# Mutations in an antibody Fv directed at a putative pterin-4-alpha-carbinolamine dehydratase

The target was a putative pterin-4-alpha-carbinolamine dehydratase from Flavobacteriia.

Target sequence: MEKLTEVQIAEKLKALPHWTFADGYLVSTFQFNDFKECFSAMSRIAFECESHGHHPDWSNRYNRLLIKLITHDAKGVTQKDFDLAGSIEECMISKG

Starting Fv, with each chain numbered sequentially: VH: QVQLVQSGAEVKKPGSSVKVSCKASGYTEDDIDTHWVRQAPGQGLEWMGVILTDFGFTDYNQRFKGRVTITADESTSTAYMELSSLRSEDTAVYYCARYDDDLGVIAYWGQGTLVTVSS VL: DIVMTQTPLSLSVTPGQPASISCRSSRSLTSSFFKYRLHWYLQKPGQSPQLLIYKAKNRNIGVPDRFSGSGSGTDFTLKISRVEAEDVGVYYCSQLLSITTTFGQGTKLEIK

Predicted starting complex, target first:
Amino acid sequence: MEKLTEVQIAEKLKALPHWTFADGYLVSTFQFNDFKECFSAMSRIAFECESHGHHPDWSNRYNRLLIKLITHDAKGVTQKDFDLAGSIEECMISKG
Amino acid sequence: QVQLVQSGAEVKKPGSSVKVSCKASGYTEDDIDTHWVRQAPGQGLEWMGVILTDFGFTDYNQRFKGRVTITADESTSTAYMELSSLRSEDTAVYYCARYDDDLGVIAYWGQGTLVTVSS
Amino acid sequence: DIVMTQTPLSLSVTPGQPASISCRSSRSLTSSFFKYRLHWYLQKPGQSPQLLIYKAKNRNIGVPDRFSGSGSGTDFTLKISRVEAEDVGVYYCSQLLSITTTFGQGTKLEIK
Repeated sequence: MEKLTEVQIAEKLKALPHWTFADGYLVSTFQFNDFKECFSAMSRIAFECESHGHHPDWSNRYNRLLIKLITHDAKGVTQKDFDLAGSIEECMISKG
Repeated sequence: QVQLVQSGAEVKKPGSSVKVSCKASGYTEDDIDTHWVRQAPGQGLEWMGVILTDFGFTDYNQRFKGRVTITADESTSTAYMELSSLRSEDTAVYYCARYDDDLGVIAYWGQGTLVTVSS
Repeated sequence: DIVMTQTPLSLSVTPGQPASISCRSSRSLTSSFFKYRLHWYLQKPGQSPQLLIYKAKNRNIGVPDRFSGSGSGTDFTLKISRVEAEDVGVYYCSQLLSITTTFGQGTKLEIK
């Protein structure tokens, strides 16, 4: 999987309004009503990560979740990161 | 409730650096997002960057091309913004602003720090 | 970058009359989880910005009920049902969809 250029990343980010490119990562934060909602979302995201064979660097504090995506083998952001980001967005949409 | 108190006005020469402090008082948490926003005379608000203290993460407006550094000292509830290689167009009022977790929005603003860059 | 566009940039209003300010974003600020990540601030003359309306529709503590917000997606509106002298200043919309924020150009409200 080839590393995307910053121009390619900027174009692809048009479809992902909750994501930005920072420090070589695709980055997003999410805020939930409480810890159990946050953890429930993380659990659903974990199933998507296993399905993709691709996993985030992420951190959780109470109701907040920071997600950072990168492809270590490519030393940058690739289409794998965008595919997973899209699936994460789908998890968030269905929670309404 | 939460008050943000910034360091005093500064007069700087082009090419130098400035470091503005922002101390939070009242109710404070380790989990503090501090934003920095500037306003040139007669102009609108311009976002400079943010520090997510609990995550150890920073992000910056690309317009500053690596001239801005935002740090925090959790033990003193103080955030810092340093702007280097100052230019005359950097003359502005610099605000710190704090995210309120309950509201999910930037809700608290410091009093502002005037930085004047003159030759 | 999410661009925020305000119209008008200046308003002159007779006391007691209504005022309306529009804000358009270059991306949707609404989803099933992140409703209305659009906020309004008022900067009175010589003061720091203060939060007026958060999440498009919610008044901050102490904000009179003559202020109301509406909209969704990319189009948002701030309304003042009856303008008072204390309402003078510059109104900014902003987005905070993730960890970055951007502001509209500002709308200066004056009393005629």

All structures and effects reported here were computed predictions, not laboratory measurements.

## Trial 1

Heavy-chain Phe55Val and light-chain Ser98Tyr were together predicted to impair binding, so the starting Fv remained the working design. In CDR-H2, Phe55 had rested against target Ser59, Arg61, Arg64 and Leu66, while Ser98 in CDR-L3 had grazed target His18 and the strand from Val27 to Thr29. The variant could not be placed reliably, leaving its contacts unknown. Valine may have been too small, or tyrosine too bulky.

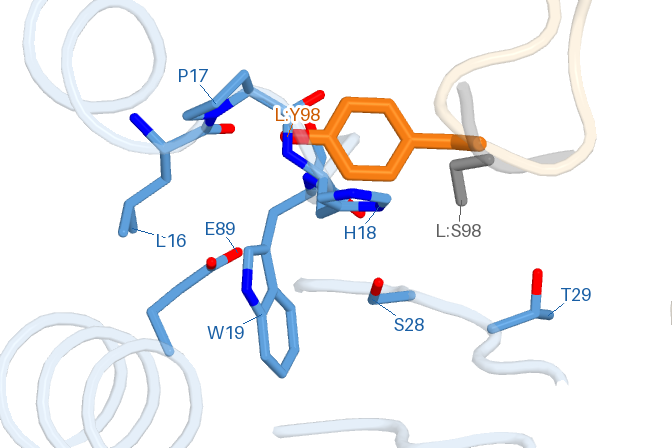
Light-chain Ser98Tyr, overlaid on the earlier pose, with the old side chain gray, the new one orange and target residues, including His18, Ser28 and Thr29, blue. Here and below, any dashes link polar atoms that lie close in one sampled model; the text counts only contacts that most of the models share.

## Trial 2

Light-chain Lys35Thr left predicted affinity about the same and was not kept. Neither side chain made a consistent target contact from this CDR-L1 position, which probably explained why the positive charge was dispensable.

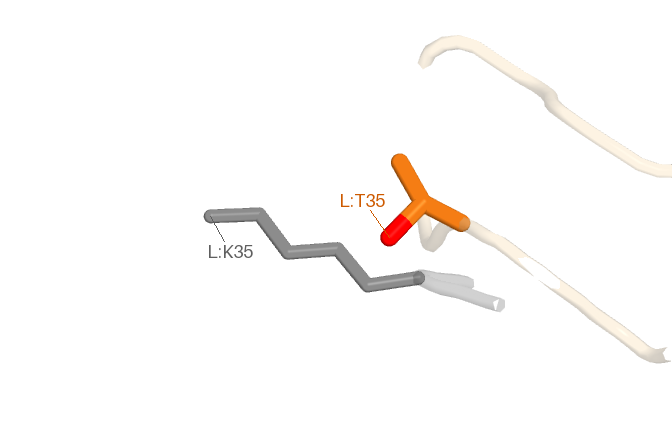
Light-chain Lys35Thr, with no target residue near enough to be drawn.

## Trial 3

Computed binding went down with heavy-chain Phe57Asn and light-chain Phe33Pro, and the pair was discarded. Phe57 in CDR-H2 had lain against target Val27 and Lys68, and Phe33 in CDR-L1 against Met92 and Ile93 of a target helix. No dependable pose emerged for the variant. Removing two rings plausibly cost nonpolar contact, but this trial could not show which mattered.

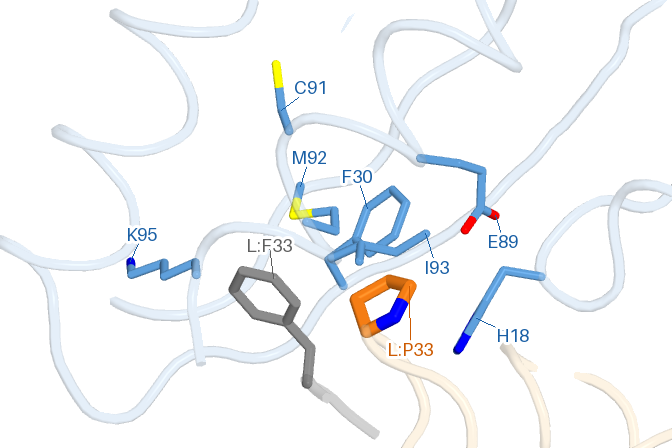
Light-chain Phe33Pro, overlaid on the earlier pose, near target Phe30, Met92 and Ile93.

## Trial 4

Heavy-chain Asp101Asn combined with light-chain Phe33Pro was predicted to improve binding, and both entered the working design. Asp101 in CDR-H3 had only brushed target Gln31 and Arg64, whereas Asn101 formed backbone and side-chain hydrogen bonds with Gln31. An amide can both donate and accept hydrogen bonds, making it a natural partner for glutamine.

Light-chain Pro33 kept the contact with target Met92 and exchanged Ile93 for Phe32. Elsewhere, heavy-chain Phe57 gained packing against target Ala22, and light-chain Ile99 against target Val27 and Ser28. The benefit could not be assigned to either mutation alone.

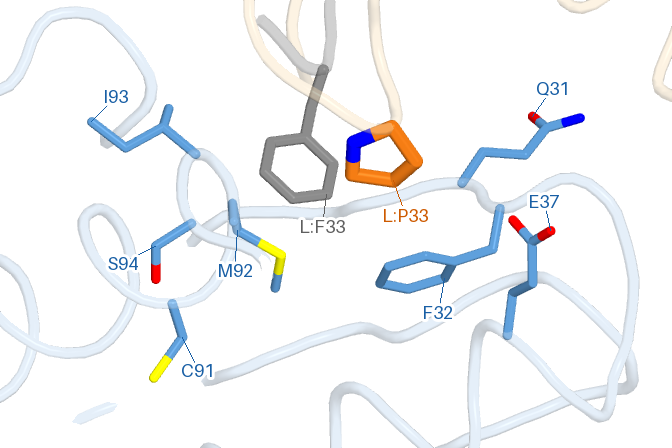
Light-chain Phe33Pro beside target Phe32, Met92 and Ile93.

## Trial 5

With heavy-chain Gly104Glu and light-chain Lys57Ser, predicted affinity rose, and both were carried forward. Gly104 in CDR-H3 had scarcely reached target Gln31, but glutamate lay against it and formed a hydrogen bond, as suits a carboxylate beside an amide. Light-chain position 57, in CDR-L2, had no lasting target contact before or after. The glutamate was therefore the likelier contributor, although it was not tested alone. The gain came despite the loss of a salt bridge between heavy-chain Asp54 and target Arg64.

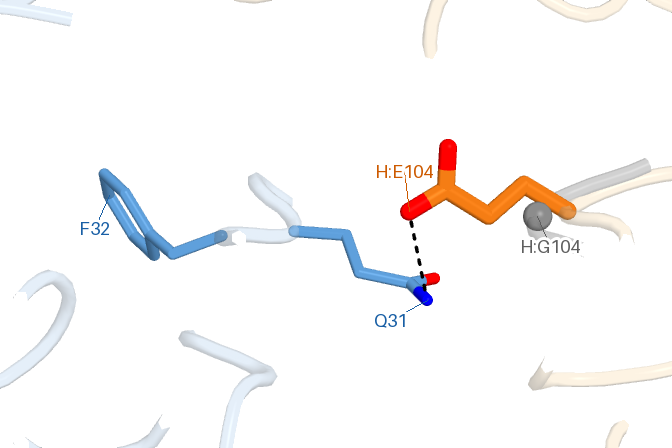
Heavy-chain Gly104Glu with target Gln31 and Phe32.

## Trial 6

Heavy-chain Phe57Val with light-chain Phe34Gly was predicted to be very harmful, and neither was retained. Phe57 had covered target Ala22 and Val27, while the shorter valine met Leu66 instead. In CDR-L1, glycine gave up the packing of Phe34 against target His18 and Phe30. Light-chain Pro33 also lost target Met92, and light-chain Ile99 lost target Val27 and Ser28, suggesting that the disturbance spread beyond the two missing rings.

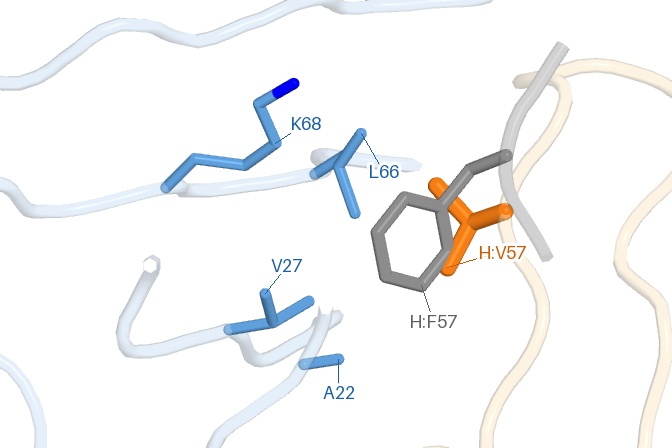
Heavy-chain Phe57Val among target Ala22, Val27, Leu66 and Lys68.

## Trial 7

Pairing heavy-chain Glu104Arg with light-chain Phe34Gly lowered predicted affinity, so the working design stood. Arginine still lay against target Gln31, and it hydrogen-bonded to target Asn33 and the backbone of Gln31, Phe32 and Lys95. Heavy-chain Asp54 regained its salt bridge, and heavy-chain Phe55 reached target Leu65.

On the light chain, however, Gly34 again lacked the ring's contacts, Pro33 lost target Met92, and Ser98 lost a hydrogen bond to target Thr29. The added bonds apparently did not compensate, though either mutation could have been responsible.

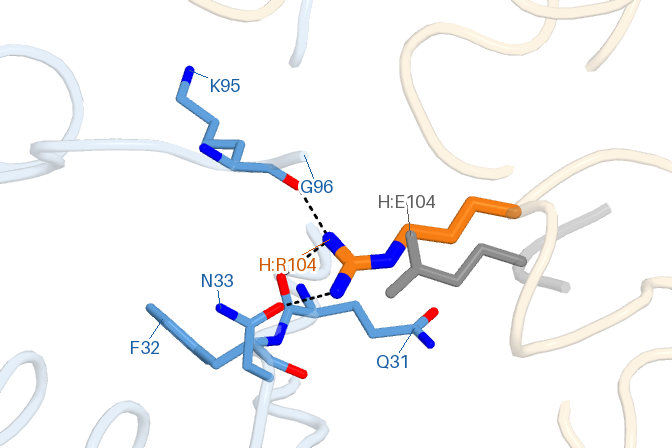
Heavy-chain Glu104Arg near target Gln31, Phe32, Asn33 and Lys95.

## Trial 8

Light-chain Ser31Glu was predicted to be harmless but brought no gain, and it was set aside. Neither residue engaged the target steadily from this CDR-L1 position. The salt bridge from heavy-chain Asp54 to target Arg64 returned without evident benefit.

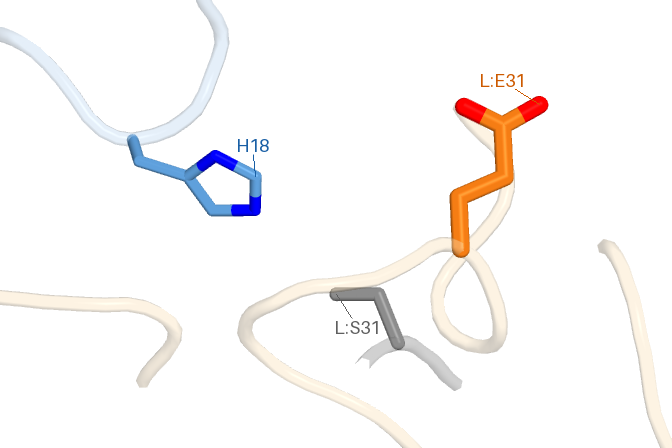
Light-chain Ser31Glu with target His18.

## Trial 9

Heavy-chain Phe57Asn alone sent computed binding sharply down, and phenylalanine was retained. Like valine before it, asparagine left target Ala22 and Val27 for Leu66. Light-chain Ile99 again lost target Val27 and Ser28, and light-chain Ser98 lost its hydrogen bond to Ser28, although heavy-chain Asp54 recovered its salt bridge.

The large nonpolar ring thus appeared both to cover a hydrophobic patch and to help seat CDR-L3 on the target strand. Its removal could also have accounted for the declines in trials 3 and 6.

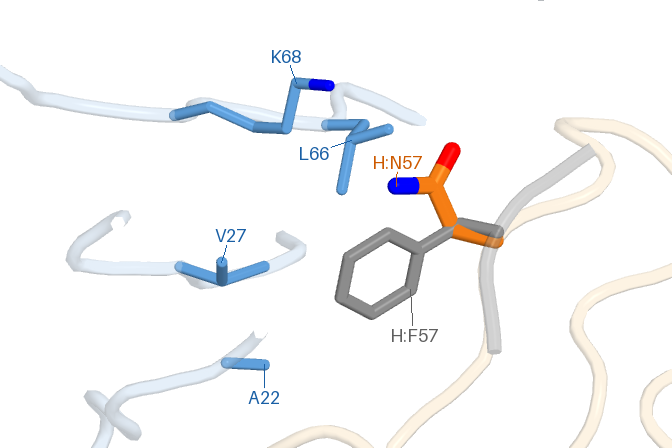
Heavy-chain Phe57Asn with target Ala22, Val27, Leu66 and Lys68.

## Trial 10

Predicted affinity hardly moved with light-chain Phe34Asp, which was not adopted. Aspartate lost the packing against target His18 and Phe30, and light-chain Pro33 parted from target Met92. These contacts therefore seemed expendable. That pointed toward the heavy-chain mutations in trials 6 and 7, although glycine at light-chain position 34 might have carried its own cost by loosening the loop.

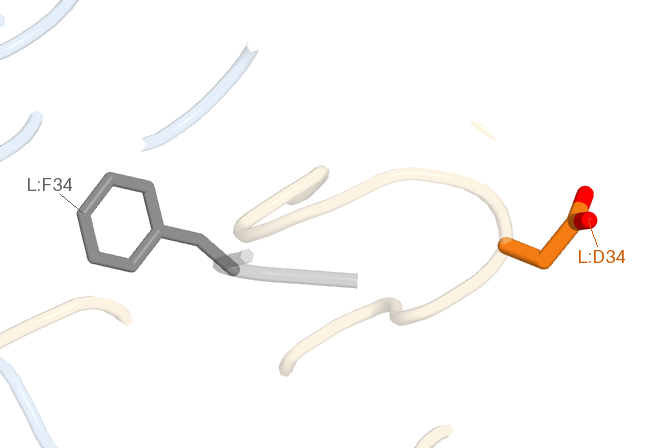
Light-chain Phe34Asp, with the old binder overlaid on the new pose and no target residue close enough to be drawn.

## Trial 11

Heavy-chain Phe55Tyr and light-chain Ser98Gly were jointly predicted to impair binding and were dropped. Tyrosine stayed against target Ser59 and Leu66 but traded packing with Arg61 and Arg64 for a hydrogen bond to the Arg64 backbone. Ser98 had been hydrogen-bonded to the backbone of target His18 and Thr29 and to the side chains of Ser28 and Thr29. Glycine, with no hydroxyl, kept only glancing contact.

Heavy-chain Glu104 also lost its bond to target Gln31, while heavy-chain Asp54 gained packing with target Arg61. Loss of the serine's network was a plausible cause, though it was not isolated.

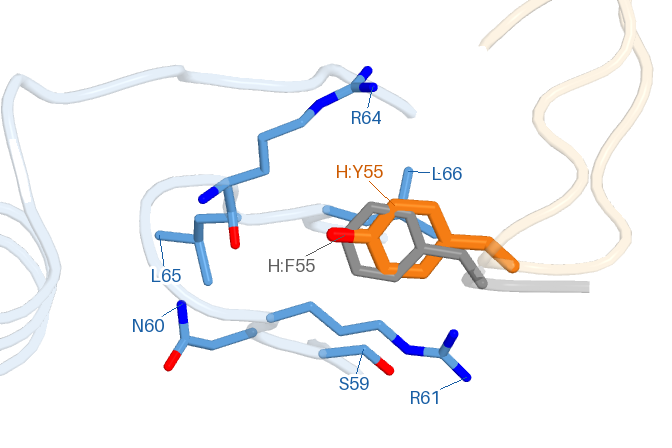
Heavy-chain Phe55Tyr beside target Ser59, Arg61, Arg64 and Leu66.

## Trial 12

Heavy-chain Asn101His left computed binding essentially unchanged, and asparagine stayed. Histidine preserved the backbone hydrogen bond to target Gln31, replacing the side-chain bond with packing on that residue and a bond to target Asn63. Contacts added elsewhere, including light-chain Pro33 with target Glu89, brought no net advantage. Either polar side chain seemed able to serve here.

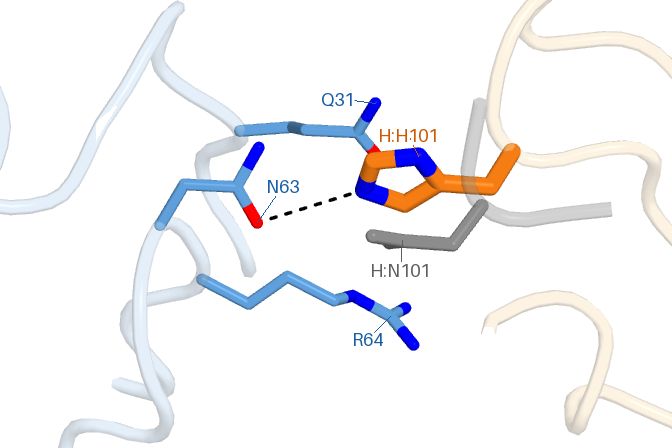
Heavy-chain Asn101His with target Gln31, Asn63 and Arg64.

## Trial 13

Light-chain Ser32Ile was predicted to be neutral and was not taken up. Serine in CDR-L1 had skimmed target Met92, Ile93 and Gly96, and isoleucine merely grazed Met92, so its extra nonpolar surface apparently went unused. Heavy-chain Glu104 lost its hydrogen bond to target Gln31, and light-chain Phe34 its contact with target Phe30, at no clear cost.

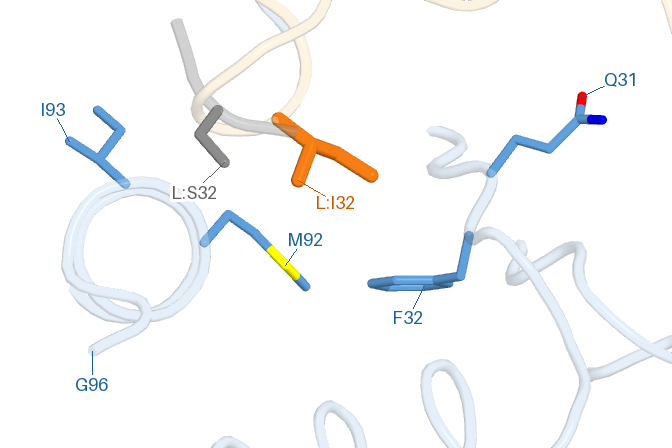
Light-chain Ser32Ile near target Met92, Ile93 and Gly96.

## Trial 14

After heavy-chain Leu52Tyr and Glu104Asn, predicted affinity fell steeply, and both were rejected. Leu52 in CDR-H2 had made only light contact with target Thr29, Arg64 and Leu66. Tyrosine pressed against Thr29 and Arg64 and hydrogen-bonded to Thr29. Asn104 bonded to the backbone of target Phe32 instead of engaging Gln31.

Heavy-chain Asn101 lost its bonds to target Gln31, and light-chain Arg27 its bond to target Lys14. New contacts from light-chain Pro33 and Arg37 did not make up the difference. The bulkier tyrosine, the shorter asparagine or both may have upset the arrangement around target Gln31.

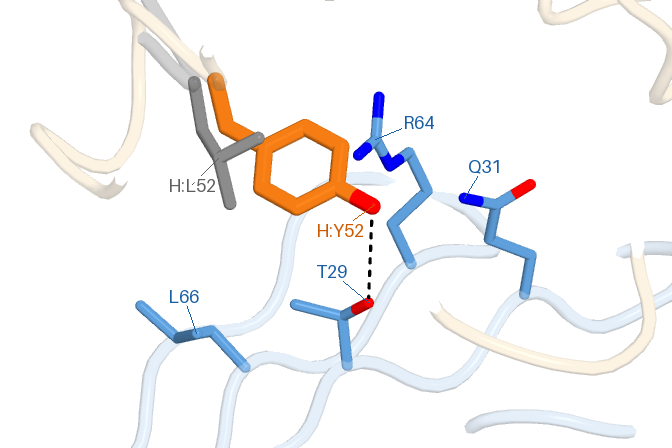
Heavy-chain Leu52Tyr among target Thr29, Gln31, Arg64 and Leu66.

## Trial 15

Light-chain Arg27Trp was predicted to be helpful and joined the working design. In CDR-L1, arginine had hydrogen-bonded to the backbone of target Lys14 and leaned on Pro17. Tryptophan gave up the bond and lay across target Ala15 and Pro17, whose nonpolar surfaces probably suited a broad indole ring better than a flexible, charged side chain. Heavy-chain Asp54 also gained packing with target Arg61 and the salt bridge to Arg64, and light-chain Pro33 reached target Phe30.

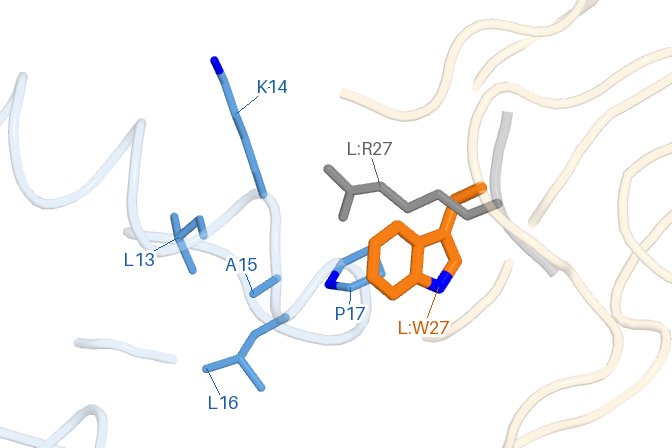
Light-chain Arg27Trp beside target Lys14, Ala15 and Pro17.

## Trial 16

Computed binding held level with light-chain Thr30Pro and Ile99Thr, and neither was kept. Position 30 made no stable target contact in either form. Ile99 had lain along target Val27, Ser28 and Thr29, whereas threonine only brushed Thr20 and Thr29. Heavy-chain Asp54 and light-chain Pro33 lost packing as well. The contacts did not explain why these losses were tolerated.

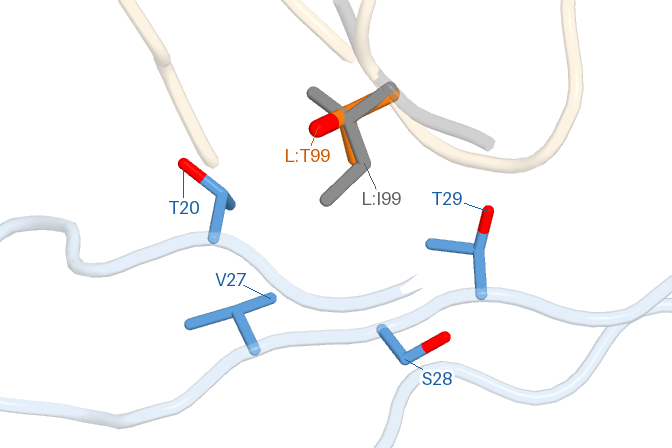
Light-chain Ile99Thr with target Thr20, Val27, Ser28 and Thr29.

## Trial 17

Light-chain Ser31Glu and Ile99Thr made no appreciable difference to predicted affinity, leaving the working design as it was. Glu31 again found no steady partner, and Thr99 kept packing only with target Thr29. Together with trial 16, this suggested that isoleucine's wider contact along the strand was not essential.

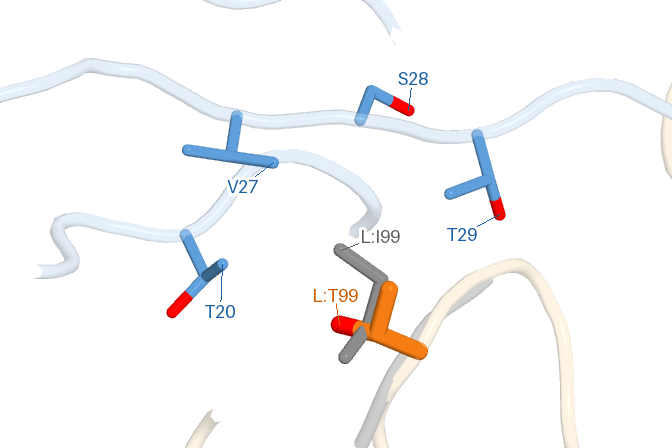
Light-chain Ile99Thr near target Thr20 and the segment from Val27 to Thr29.

## The final design and what the predictions favored

The best design carried heavy-chain Asp101Asn and Gly104Glu with light-chain Arg27Trp, Phe33Pro and Lys57Ser. It was predicted to bind far better than the starting Fv, and its interface was modelled with confidence.

Final sequence: VH: QVQLVQSGAEVKKPGSSVKVSCKASGYTEDDIDTHWVRQAPGQGLEWMGVILTDFGFTDYNQRFKGRVTITADESTSTAYMELSSLRSEDTAVYYCARYDNDLEVIAYWGQGTLVTVSS VL: DIVMTQTPLSLSVTPGQPASISCRSSWSLTSSPFKYRLHWYLQKPGQSPQLLIYKASNRNIGVPDRFSGSGSGTDFTLKISRVEAEDVGVYYCSQLLSITTTFGQGTKLEIK

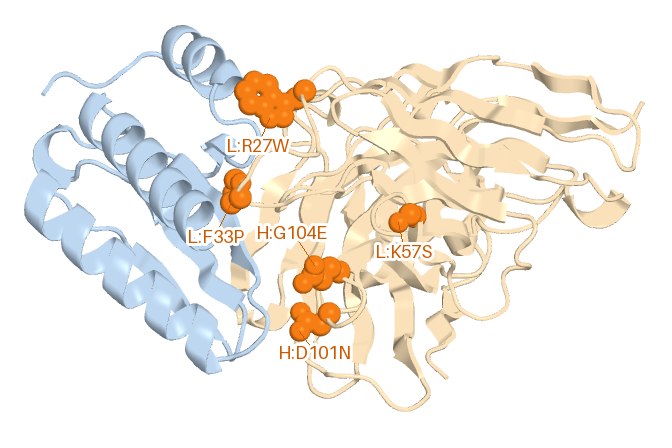
The final complex, with the target pale blue, the binder pale orange and side chains differing from the start shown as orange spheres.

The predictions favored aromatic side chains over two small nonpolar patches: heavy-chain Phe57 on target Ala22 and Val27, and light-chain Trp27 on target Ala15 and Pro17. Single mutations supported both preferences.

Evidence for the remaining preferences came mostly from paired mutations. Target Gln31 was best served by hydrogen-bonding partners in CDR-H3, with asparagine or histidine at position 101 and glutamate at 104, alongside the unchanged Tyr99. Light-chain Ser98 supplied a small hydroxyl side chain beside target His18, Ser28 and Thr29. Heavy-chain Phe55 covered the strands bearing target Arg61 and Arg64, while heavy-chain Asp33 and Asp54, neither of which was mutated, formed salt bridges with Arg64.

Light-chain positions 30, 31, 32, 35 and 99 tolerated the substitutions tried, and position 34 tolerated aspartate. The predictions argued most clearly against a small or polar residue at heavy-chain position 57. They also disfavored combinations that replaced heavy-chain Phe55 and light-chain Ser98 or dismantled the bonds around target Gln31, even where new hydrogen bonds formed elsewhere.